# Nanobody design against a CENP-V/GFA domain-containing protein

The target was a CENP-V/GFA domain-containing protein from Gammaproteobacteria.

Target sequence: MRYIGSCHCQKIKFACEFELKQPTICNCSYCTKRHTILHIVDEIKIYEGKKDLTSYTFNKMKGVHHFCKHCGIFIYSIPPEPIYPYAISLCTLDKCDWEHLPLFHFEGRSL

Starting nanobody, numbered sequentially along the chain: QVQLVESGGGLVQPGRSLRLSCAASGYDGSFALMAWYRQAPGKQRELVASILSSGRPMYADSVKGRFTISRDNGKNTVYLQMNSLKPEDTAVYYCNVLISKYWGQGTQVTVSS

In silico complex, binder last:
């Protein structure tokens, strides 16, 4: 299914196609401060505001988190291991009914 | 709590095949990603293959063309078909789901003449 998303200030607009299966909450030090619901996706396409993305890394450049430099909203990350290409925030997607699915609790603090 | 049970390992001669299975439980939904790792004696655990719920696979270079990962979404079960086995494939094989910290006991694969 194709989803459209944006940051709060609307400067960044993007699309992704995926099957909504496993909404994930992570308890790592970053995610604990930034409450987000994650999902793996194969692709993300930034239609607007690619220049307004900035990034954050804290594990020796292994994982990269991209967010809007103006409003601070997390958009997507590239994982430290190449087992999947991207993770996105389901909270930024229009018409995404992840709340009807069981949450997967990922123990990110153990990595 | 996720639980993982690997099976299908054994002792085989080079060039032969094995099929590994892993059943994952402890999550009411479907896993977006399932993967196989292996750990040879004295080495770090390494990714062998992964598969998304869409069926899109990804392989380590050392196993491309020889190994095939597959899954049964209805059972939360992942498989690894290992063909043309080599002595360097000798390891304990583990499955995992979305980089879970929970690991099973693994299944031993030994390839030797």
């Amino acid at each position: 299914m194709r989803y459209i998303g944006s940051c709060h200030c609307q400067k960044i607009k993007f699309a992704c196609e995926f099957e909504l299966k496993q909404p994930t909450i992570c308890n790592c030090s970053y995610c604990t401060k930034r409450h987000t619901i994650l999902h793996i996706v194969d692709e993300i396409k930034i239609y607007e505001g690619k220049k307004d993305l900035t990034s954050y890394t804290f594990n020796k450049m292994k994982g990269v988190h991209h967010f809007c430099k103006h409003c601070g909203i997390f958009i997507y990350s590239i994982p430290p291991e190449p087992i999947y290409p991207y993770a996105i925030s389901l909270c930024t997607l229009d018409k995404c009914d992840w709340e009807h699915l069981p949450l997967f609790h990922f123990e990110g603090r153990s990595l | 709590q996720v639980q993982l049970v690997e099976s299908g390992g054994g002792l085989v001669q080079p060039g032969r095949s094995l099929r590994l299975s892993c059943a994952a439980s402890g999550y009411d939904g479907s896993f977006a990603l399932m993967a196989w790792y292996r750990q040879a004696p004295g080495k770090q655990r390494e990714l062998v293959a992964s598969i998304l719920s869409s069926g899109r696979p990804m392989y380590a270079d050392s196993v491309k063309g020889r190994f095939t990962i597959s899954r049964d979404n209805g059972k939360n079960t992942v498989y690894l078909q290992m063909n043309s086995l080599k002595p360097e494939d000798t390891a304990v094989y583990y499955c995992n789901v979305l980089i879970s910290k929970y690991w099973g006991q693994g299944t031993q694969v030994t390839v030797s003449s």

All structures and binding changes described here were computed, and none was measured in an experiment.

## 1. S50V and R56H

Together, S50V and R56H lowered predicted affinity, so the starting design remained the template, the best design so far. In CDR2, Ser50 had hydrogen-bonded to the backbone of target Ile83, and Arg56 had formed a salt bridge with target Asp42. Valine has no hydroxyl, and histidine is shorter than arginine and usually neutral. Either could have mattered, but the variant could not be placed reliably on the target.

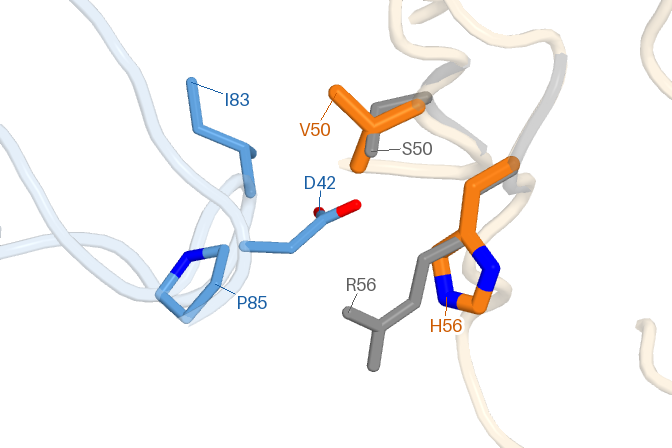
S50V and R56H, laid onto the earlier design's pose near target Asp42, Ile83 and Pro85, with old side chains in gray, new ones in orange and target residues in blue. These views use one predicted model apiece and draw its polar contacts as dashes; the discussion ignores those that don't recur across predictions.

## 2. S53W

With S53W, predicted affinity increased, and the variant became the template. Ser53 in CDR2 had only grazed target Glu19 and Lys21, whereas tryptophan lay against both. Its broad ring probably covered the aliphatic parts of these charged loop residues, a surface that serine was too small to use. Framework Tyr37 also gained a contact with target Ile83.

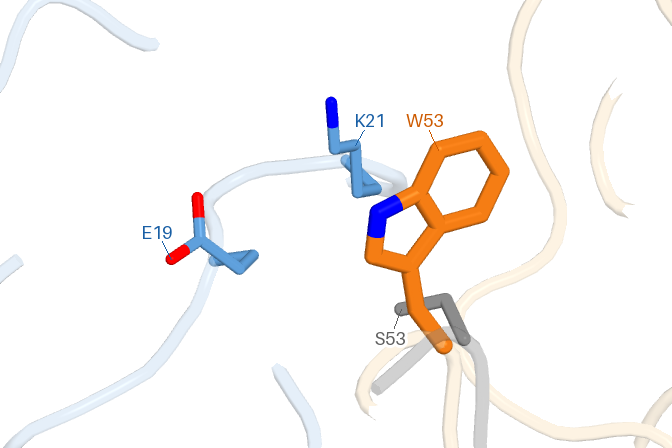
S53W beside target Glu19 and Lys21.

## 3. R56M

R56M scored below the template and was dropped. Methionine rested against target Pro85 but gave up both the packing and the salt bridge that the CDR2 arginine had made with target Asp42. The binder's Tyr37 also lost touch with target Ile83. A nonpolar contact with proline was apparently a poor exchange for a polar interaction with aspartate.

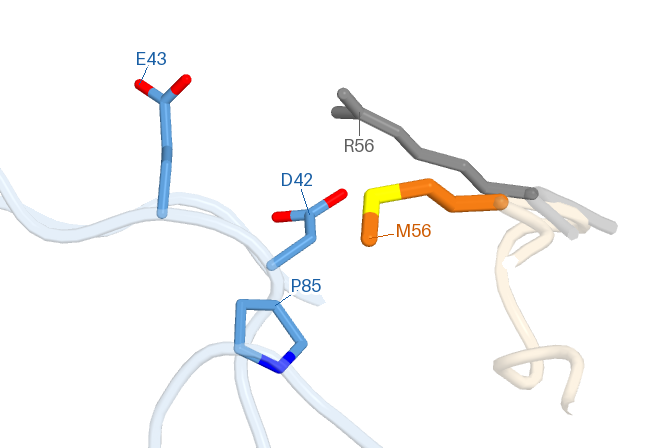
R56M with target Asp42, Glu43 and Pro85.

## 4. G29K

Predicted affinity fell with G29K, which was not kept. Gly29 in CDR1 had brushed target Pro102, and lysine merely brushed target Leu101 instead. Its binder neighbors lost more: Tyr27 its hydrogen bond to the target's Pro102 backbone, Asp28 its contact with that proline, and Ser30 its contact with target Lys21. Although binder Leu52 gained target Pro85, the pattern suggested that glycine allowed a loop shape that lysine disturbed.

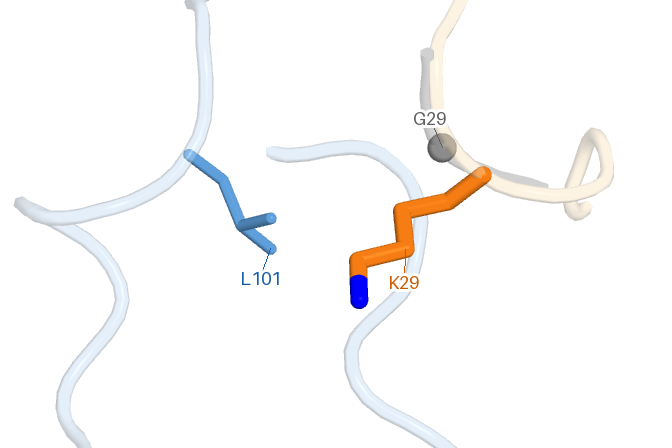
G29K near target Leu101, with the old binder laid onto the new pose.

## 5. A32V and W53S

The pair A32V and W53S scored far below the template, and neither mutation was carried forward. Ala32 in CDR1 had sat against target Gln22 and hydrogen-bonded to it through its own backbone. W53S removed the ring covering target Glu19 and Lys21, undoing the change from step 2. That reversal plausibly contributed, but no dependable complex emerged, and valine's share could not be separated.

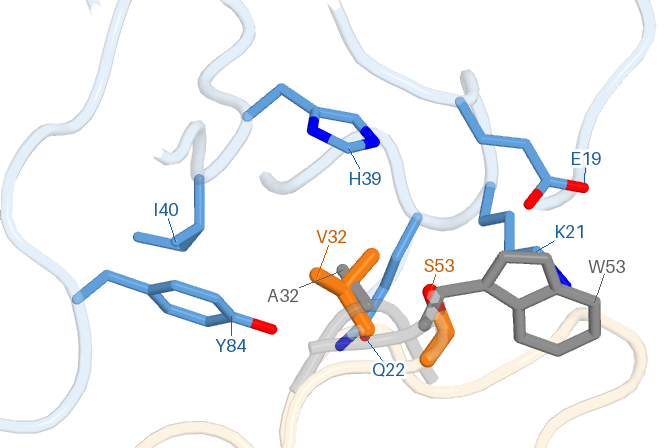
A32V and W53S among target Glu19, Lys21, Gln22, His39, Ile40 and Tyr84.

## 6. L33E and Y102L

Combining L33E with Y102L sharply decreased predicted affinity, and the template stood. Leu33 had nestled among target Ile40, Ile83 and Tyr84, while the binder's Tyr102 in CDR3 had no consistent target contact. Placing a carboxylate in that hydrophobic patch was the likelier cause, although the mutations were not tried apart and the variant's binding mode was uncertain.

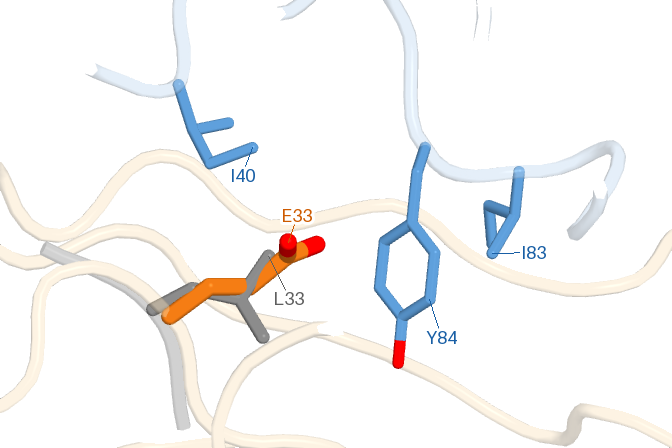
L33E with target Ile40, Ile83 and Tyr84.

## 7. Y102W

Y102W left predicted affinity essentially unchanged and was not adopted. Neither tyrosine nor tryptophan at this CDR3 position made lasting contact with the target, so the larger ring seemed to have nothing to cover. The contact between binder Tyr37 and target Ile83 disappeared without an evident cost.

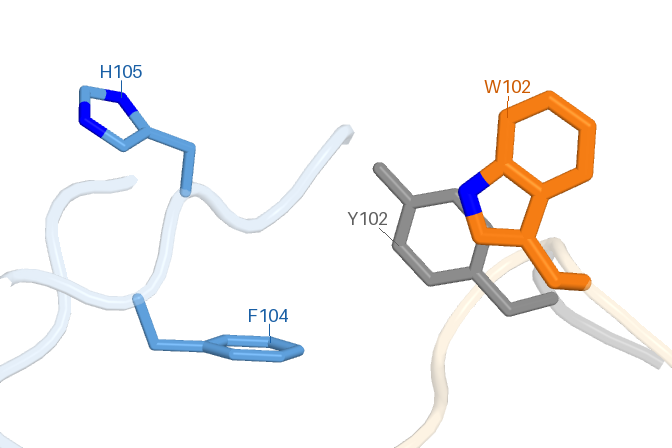
Y102W with target Phe104 and His105.

## 8. G29Y and I99L

For G29Y with I99L, predicted affinity was much lower, and both were discarded. Gly29 had lain at the edge of target Pro102, and Ile99 in CDR3 had contacted target Ile83, Phe106 and Leu111. The variant had no trustworthy pose. Replacing the glycine may again have distorted CDR1, but leucine's different branching could also have contributed.

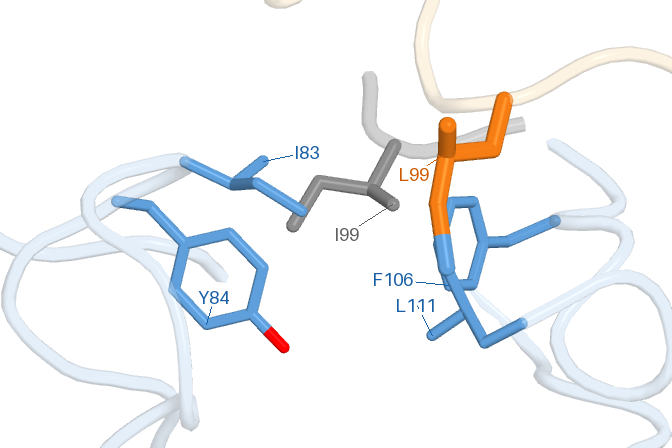
I99L with target Ile83, Tyr84, Phe106 and Leu111.

## 9. Y27F

Y27F scored level with the template, which kept its tyrosine. Phenylalanine in CDR1 preserved the contacts with target Gln22, Pro102 and Phe104 and added Leu103, but could not hydrogen-bond to the Pro102 backbone. Binder Leu98 also reached target Thr24. Either the hydroxyl contributed little or the extra packing made up for its loss.

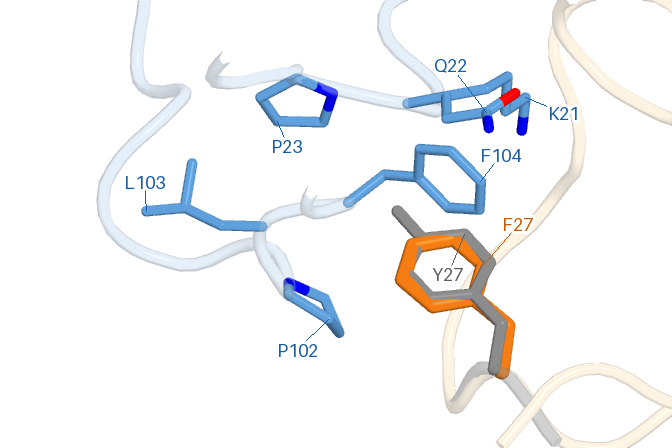
Y27F among target Lys21, Gln22, Pro23, Pro102, Leu103 and Phe104.

## 10. R56I

R56I brought a large decrease in predicted affinity and was set aside. Isoleucine still touched target Asp42 but could not form the salt bridge, and binder Ile99 lost its contact with target Phe106. As with methionine, a nonpolar side chain seemed to leave the aspartate without a suitable partner. The contacts did not clearly explain why this penalty was greater.

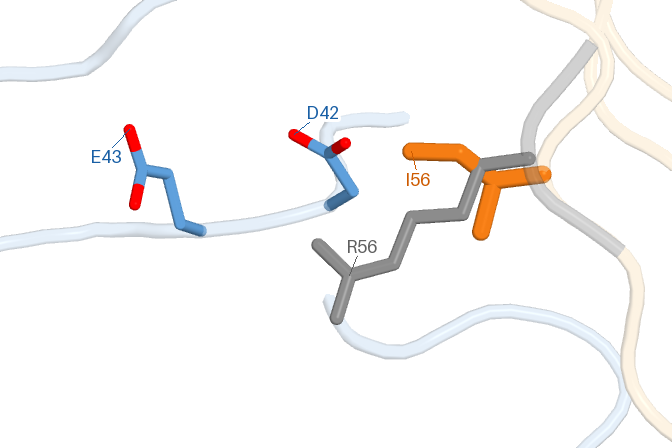
R56I beside target Asp42 and Glu43.

## 11. Y27I and W53R

Y27I and W53R together scored well below the template, and neither was retained. They removed two of the binder's aromatic rings: Tyr27 from target Gln22, Pro102 and Phe104, and Trp53 from target Glu19 and Lys21. Arginine might have paired with the glutamate but could also have been repelled by the lysine. With the complex too uncertain to interpret, the loss could not be assigned to either mutation.

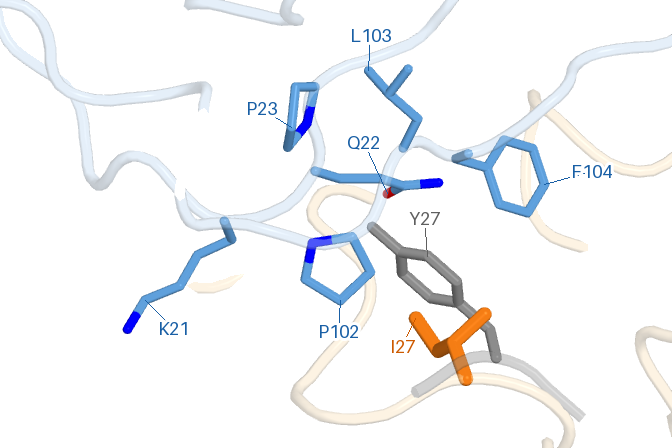
Y27I, laid onto the earlier design's pose, with target Lys21, Gln22, Pro23, Pro102, Leu103 and Phe104.

## 12. A32V and I99N

A32V combined with I99N increased predicted affinity, and both entered the template. Val32 kept alanine's backbone hydrogen bond and packing with target Gln22 and extended to target Ile40. Asn99 only skimmed target Phe106 and Leu111, giving up isoleucine's closer fit and its contact with target Ile83. Elsewhere in the binder, Phe31 gained target Phe104, Tyr37 lost target Ile83, and Leu52 and Arg56 no longer pressed against target Asp42.

Valine's added hydrophobic contact was a plausible benefit, but neither mutation was isolated. The result did show that the valine from step 5 could be accommodated, at least alongside Trp53 and Asn99.

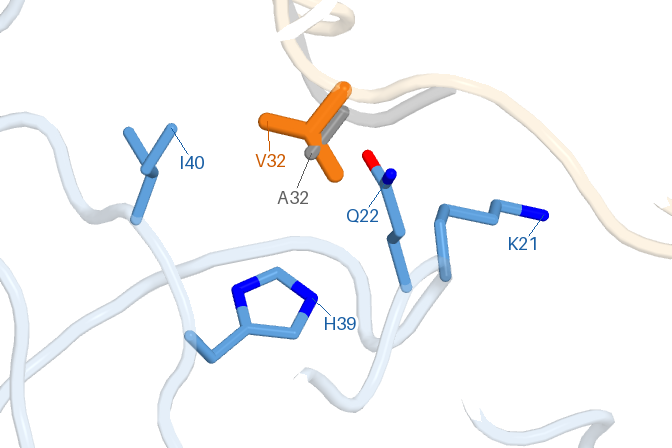
A32V with target Lys21, Gln22, His39 and Ile40.

## 13. N99M

N99M made no appreciable difference to predicted affinity, so asparagine stayed. Methionine exchanged light contacts with target Phe106 and Leu111 for packing against target Ile83 and Tyr84, and binder Leu52 regained target Asp42. Since a small polar residue and a longer nonpolar one fared alike, this CDR3 position appeared tolerant in this template.

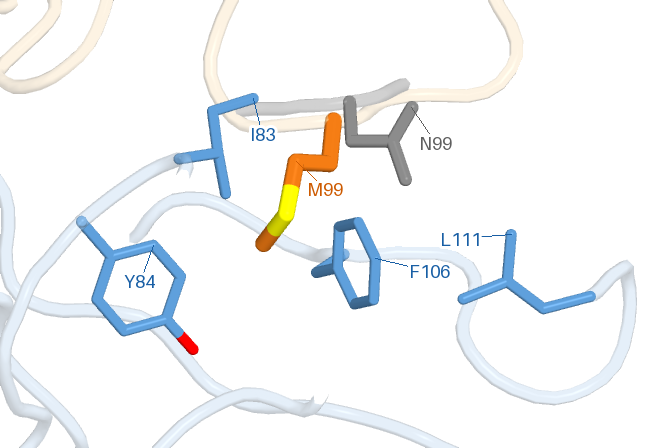
N99M with target Ile83, Tyr84, Phe106 and Leu111.

## 14. M58Y

M58Y scored above the template and replaced it. Met58 in CDR2 had made only glancing contact with target Pro82, whereas tyrosine settled against it. Aromatic rings often stack well on proline, which probably accounted for the gain. The improvement came despite binder Leu98 losing its contact with target Ile40.

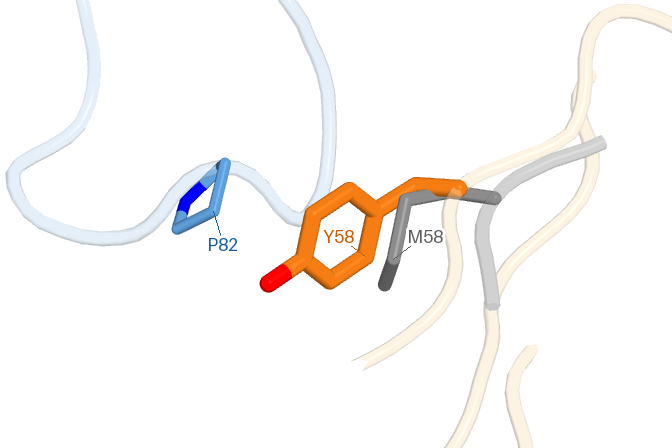
M58Y beside target Pro82.

## 15. L98N

Predicted affinity was far lower with L98N, and leucine was retained. Leu98 in CDR3 had leaned on target Phe104 and Phe106, both strand residues. Asparagine kept Phe104 and gained packing and a hydrogen bond with target Gln22, but lost Phe106. Binder Leu33 gained target Tyr84, while Tyr27 lost packing against target Pro102. The new hydrogen bond apparently could not replace leucine's nonpolar fit across both phenylalanines.

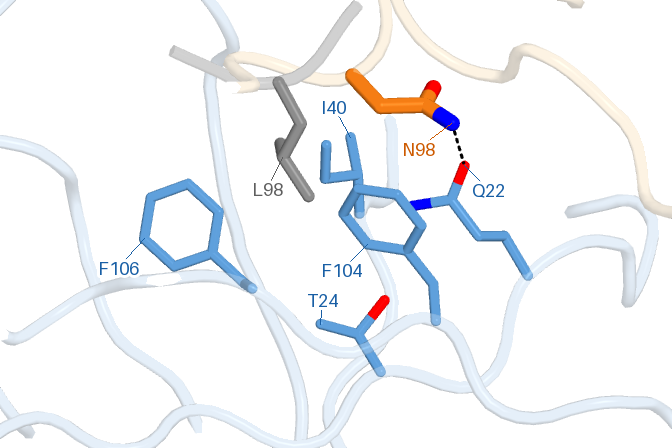
L98N among target Gln22, Thr24, Ile40, Phe104 and Phe106.

## 16. R56K

R56K decreased predicted affinity and was not taken forward. In this template, Arg56 hydrogen-bonded to the backbone of target Asp42 and lay against both Asp42 and Pro85. Lysine kept only the packing with Asp42. In the binder, Leu52 lost target Pro85, Tyr58 shifted from target Pro82 to Pro85, and Leu33 gained target Tyr84. Positive charge alone seemed insufficient, pointing to arginine's reach and hydrogen-bonding geometry.

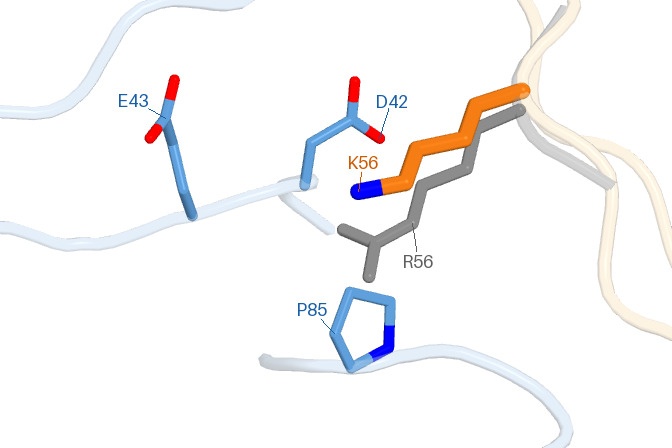
R56K with target Asp42, Glu43 and Pro85.

## 17. D28A

With D28A, predicted affinity held steady, and the template was left as it was. Alanine contacted target Pro102 as aspartate had, suggesting that this CDR1 contact did not need the carboxylate. Binder Trp53 lost a hydrogen bond to target Glu19, with no clear effect on the outcome.

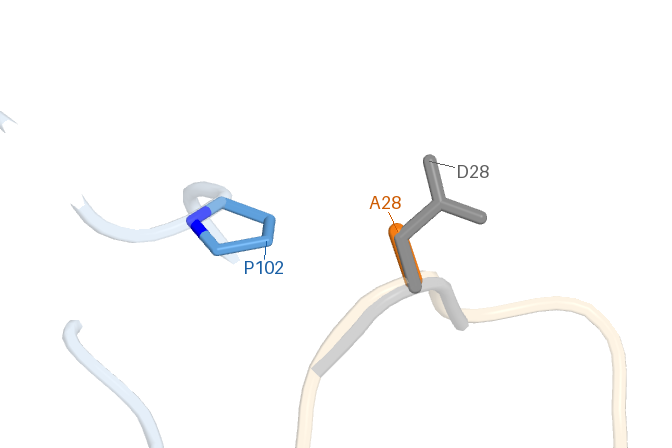
D28A beside target Pro102.

## 18. L98M

L98M scored below the template and was dropped. Methionine retained target Phe104 and reached target Gln22 and Ile40, while binder Leu33 gained target Tyr84. Like asparagine, however, it lost target Phe106. The smaller penalty was consistent with methionine preserving nonpolar character while lacking the branched shape that let leucine meet both rings.

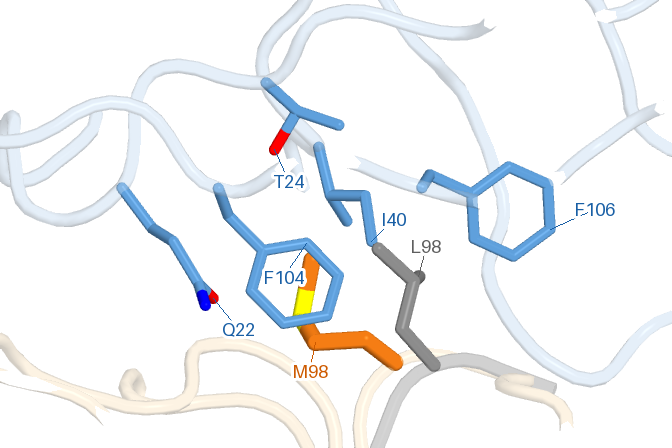
L98M among target Gln22, Thr24, Ile40, Phe104 and Phe106.

## 19. G29E

G29E caused a steep drop in predicted affinity, so glycine remained. Glutamate made closer contact with target Pro102 than glycine had, but binder Tyr27 lost its packing there and Ser30 lost target Lys21. Side chains of both charges had now disturbed the same neighbors, suggesting that CDR1 depended on glycine's small size or backbone freedom.

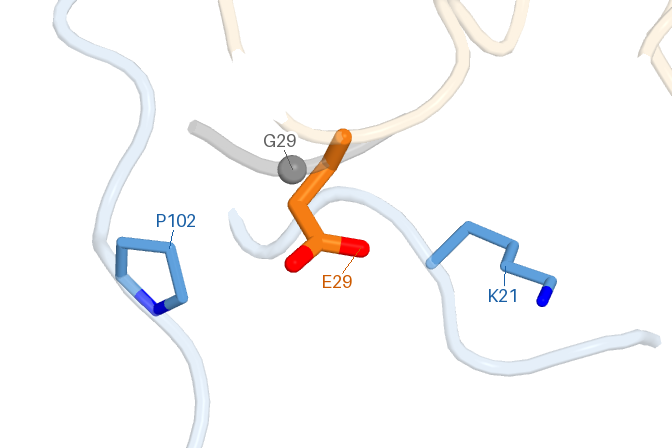
G29E with target Lys21 and Pro102.

## The final design and what the target favored

The best design was the template from step 14, carrying A32V, S53W, M58Y and I99N. Its predicted affinity was far higher than that of the starting nanobody, and its interface was modelled with confidence.

Final sequence: QVQLVESGGGLVQPGRSLRLSCAASGYDGSFVLMAWYRQAPGKQRELVASILWSGRPYYADSVKGRFTISRDNGKNTVYLQMNSLKPEDTAVYYCNVLNSKYWGQGTQVTVSS

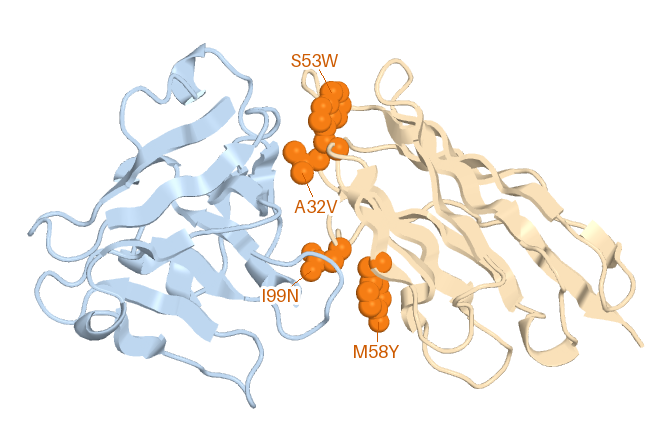
The whole final complex, with the target in pale blue, the binder in pale orange and side chains that differ from the start as orange spheres.

The predictions favored nonpolar side chains over the target's hydrophobic surface. Binder Leu98 bridged target Phe104 and Phe106 and outperformed both replacements. Val32, Leu33 and Leu52 covered target Ile40, while Leu33 and framework Leu47 met target Ile83. In CDR1, tyrosine and phenylalanine at position 27 served equally against target Gln22, Pro102 and Phe104.

On the target's loops, the predictions favored aromatic rings where earlier side chains had made little contact: binder Trp53 over Glu19 and Lys21, and Tyr58 against Pro82. Near target Asp42 they preferred arginine at position 56 to every alternative tried. Binder Ser54 also hydrogen-bonded to Asp42, and Ser50 to the backbone of target Ile83, although neither was tested alone. Binder positions 28, 99 and 102 tolerated the single mutations tried there without gaining from them.

The predictions argued against replacing the binder's Gly29, Arg56 or Leu98 and, less certainly, against placing a charge at position 33. They favored new contacts that left the fit of these positions intact.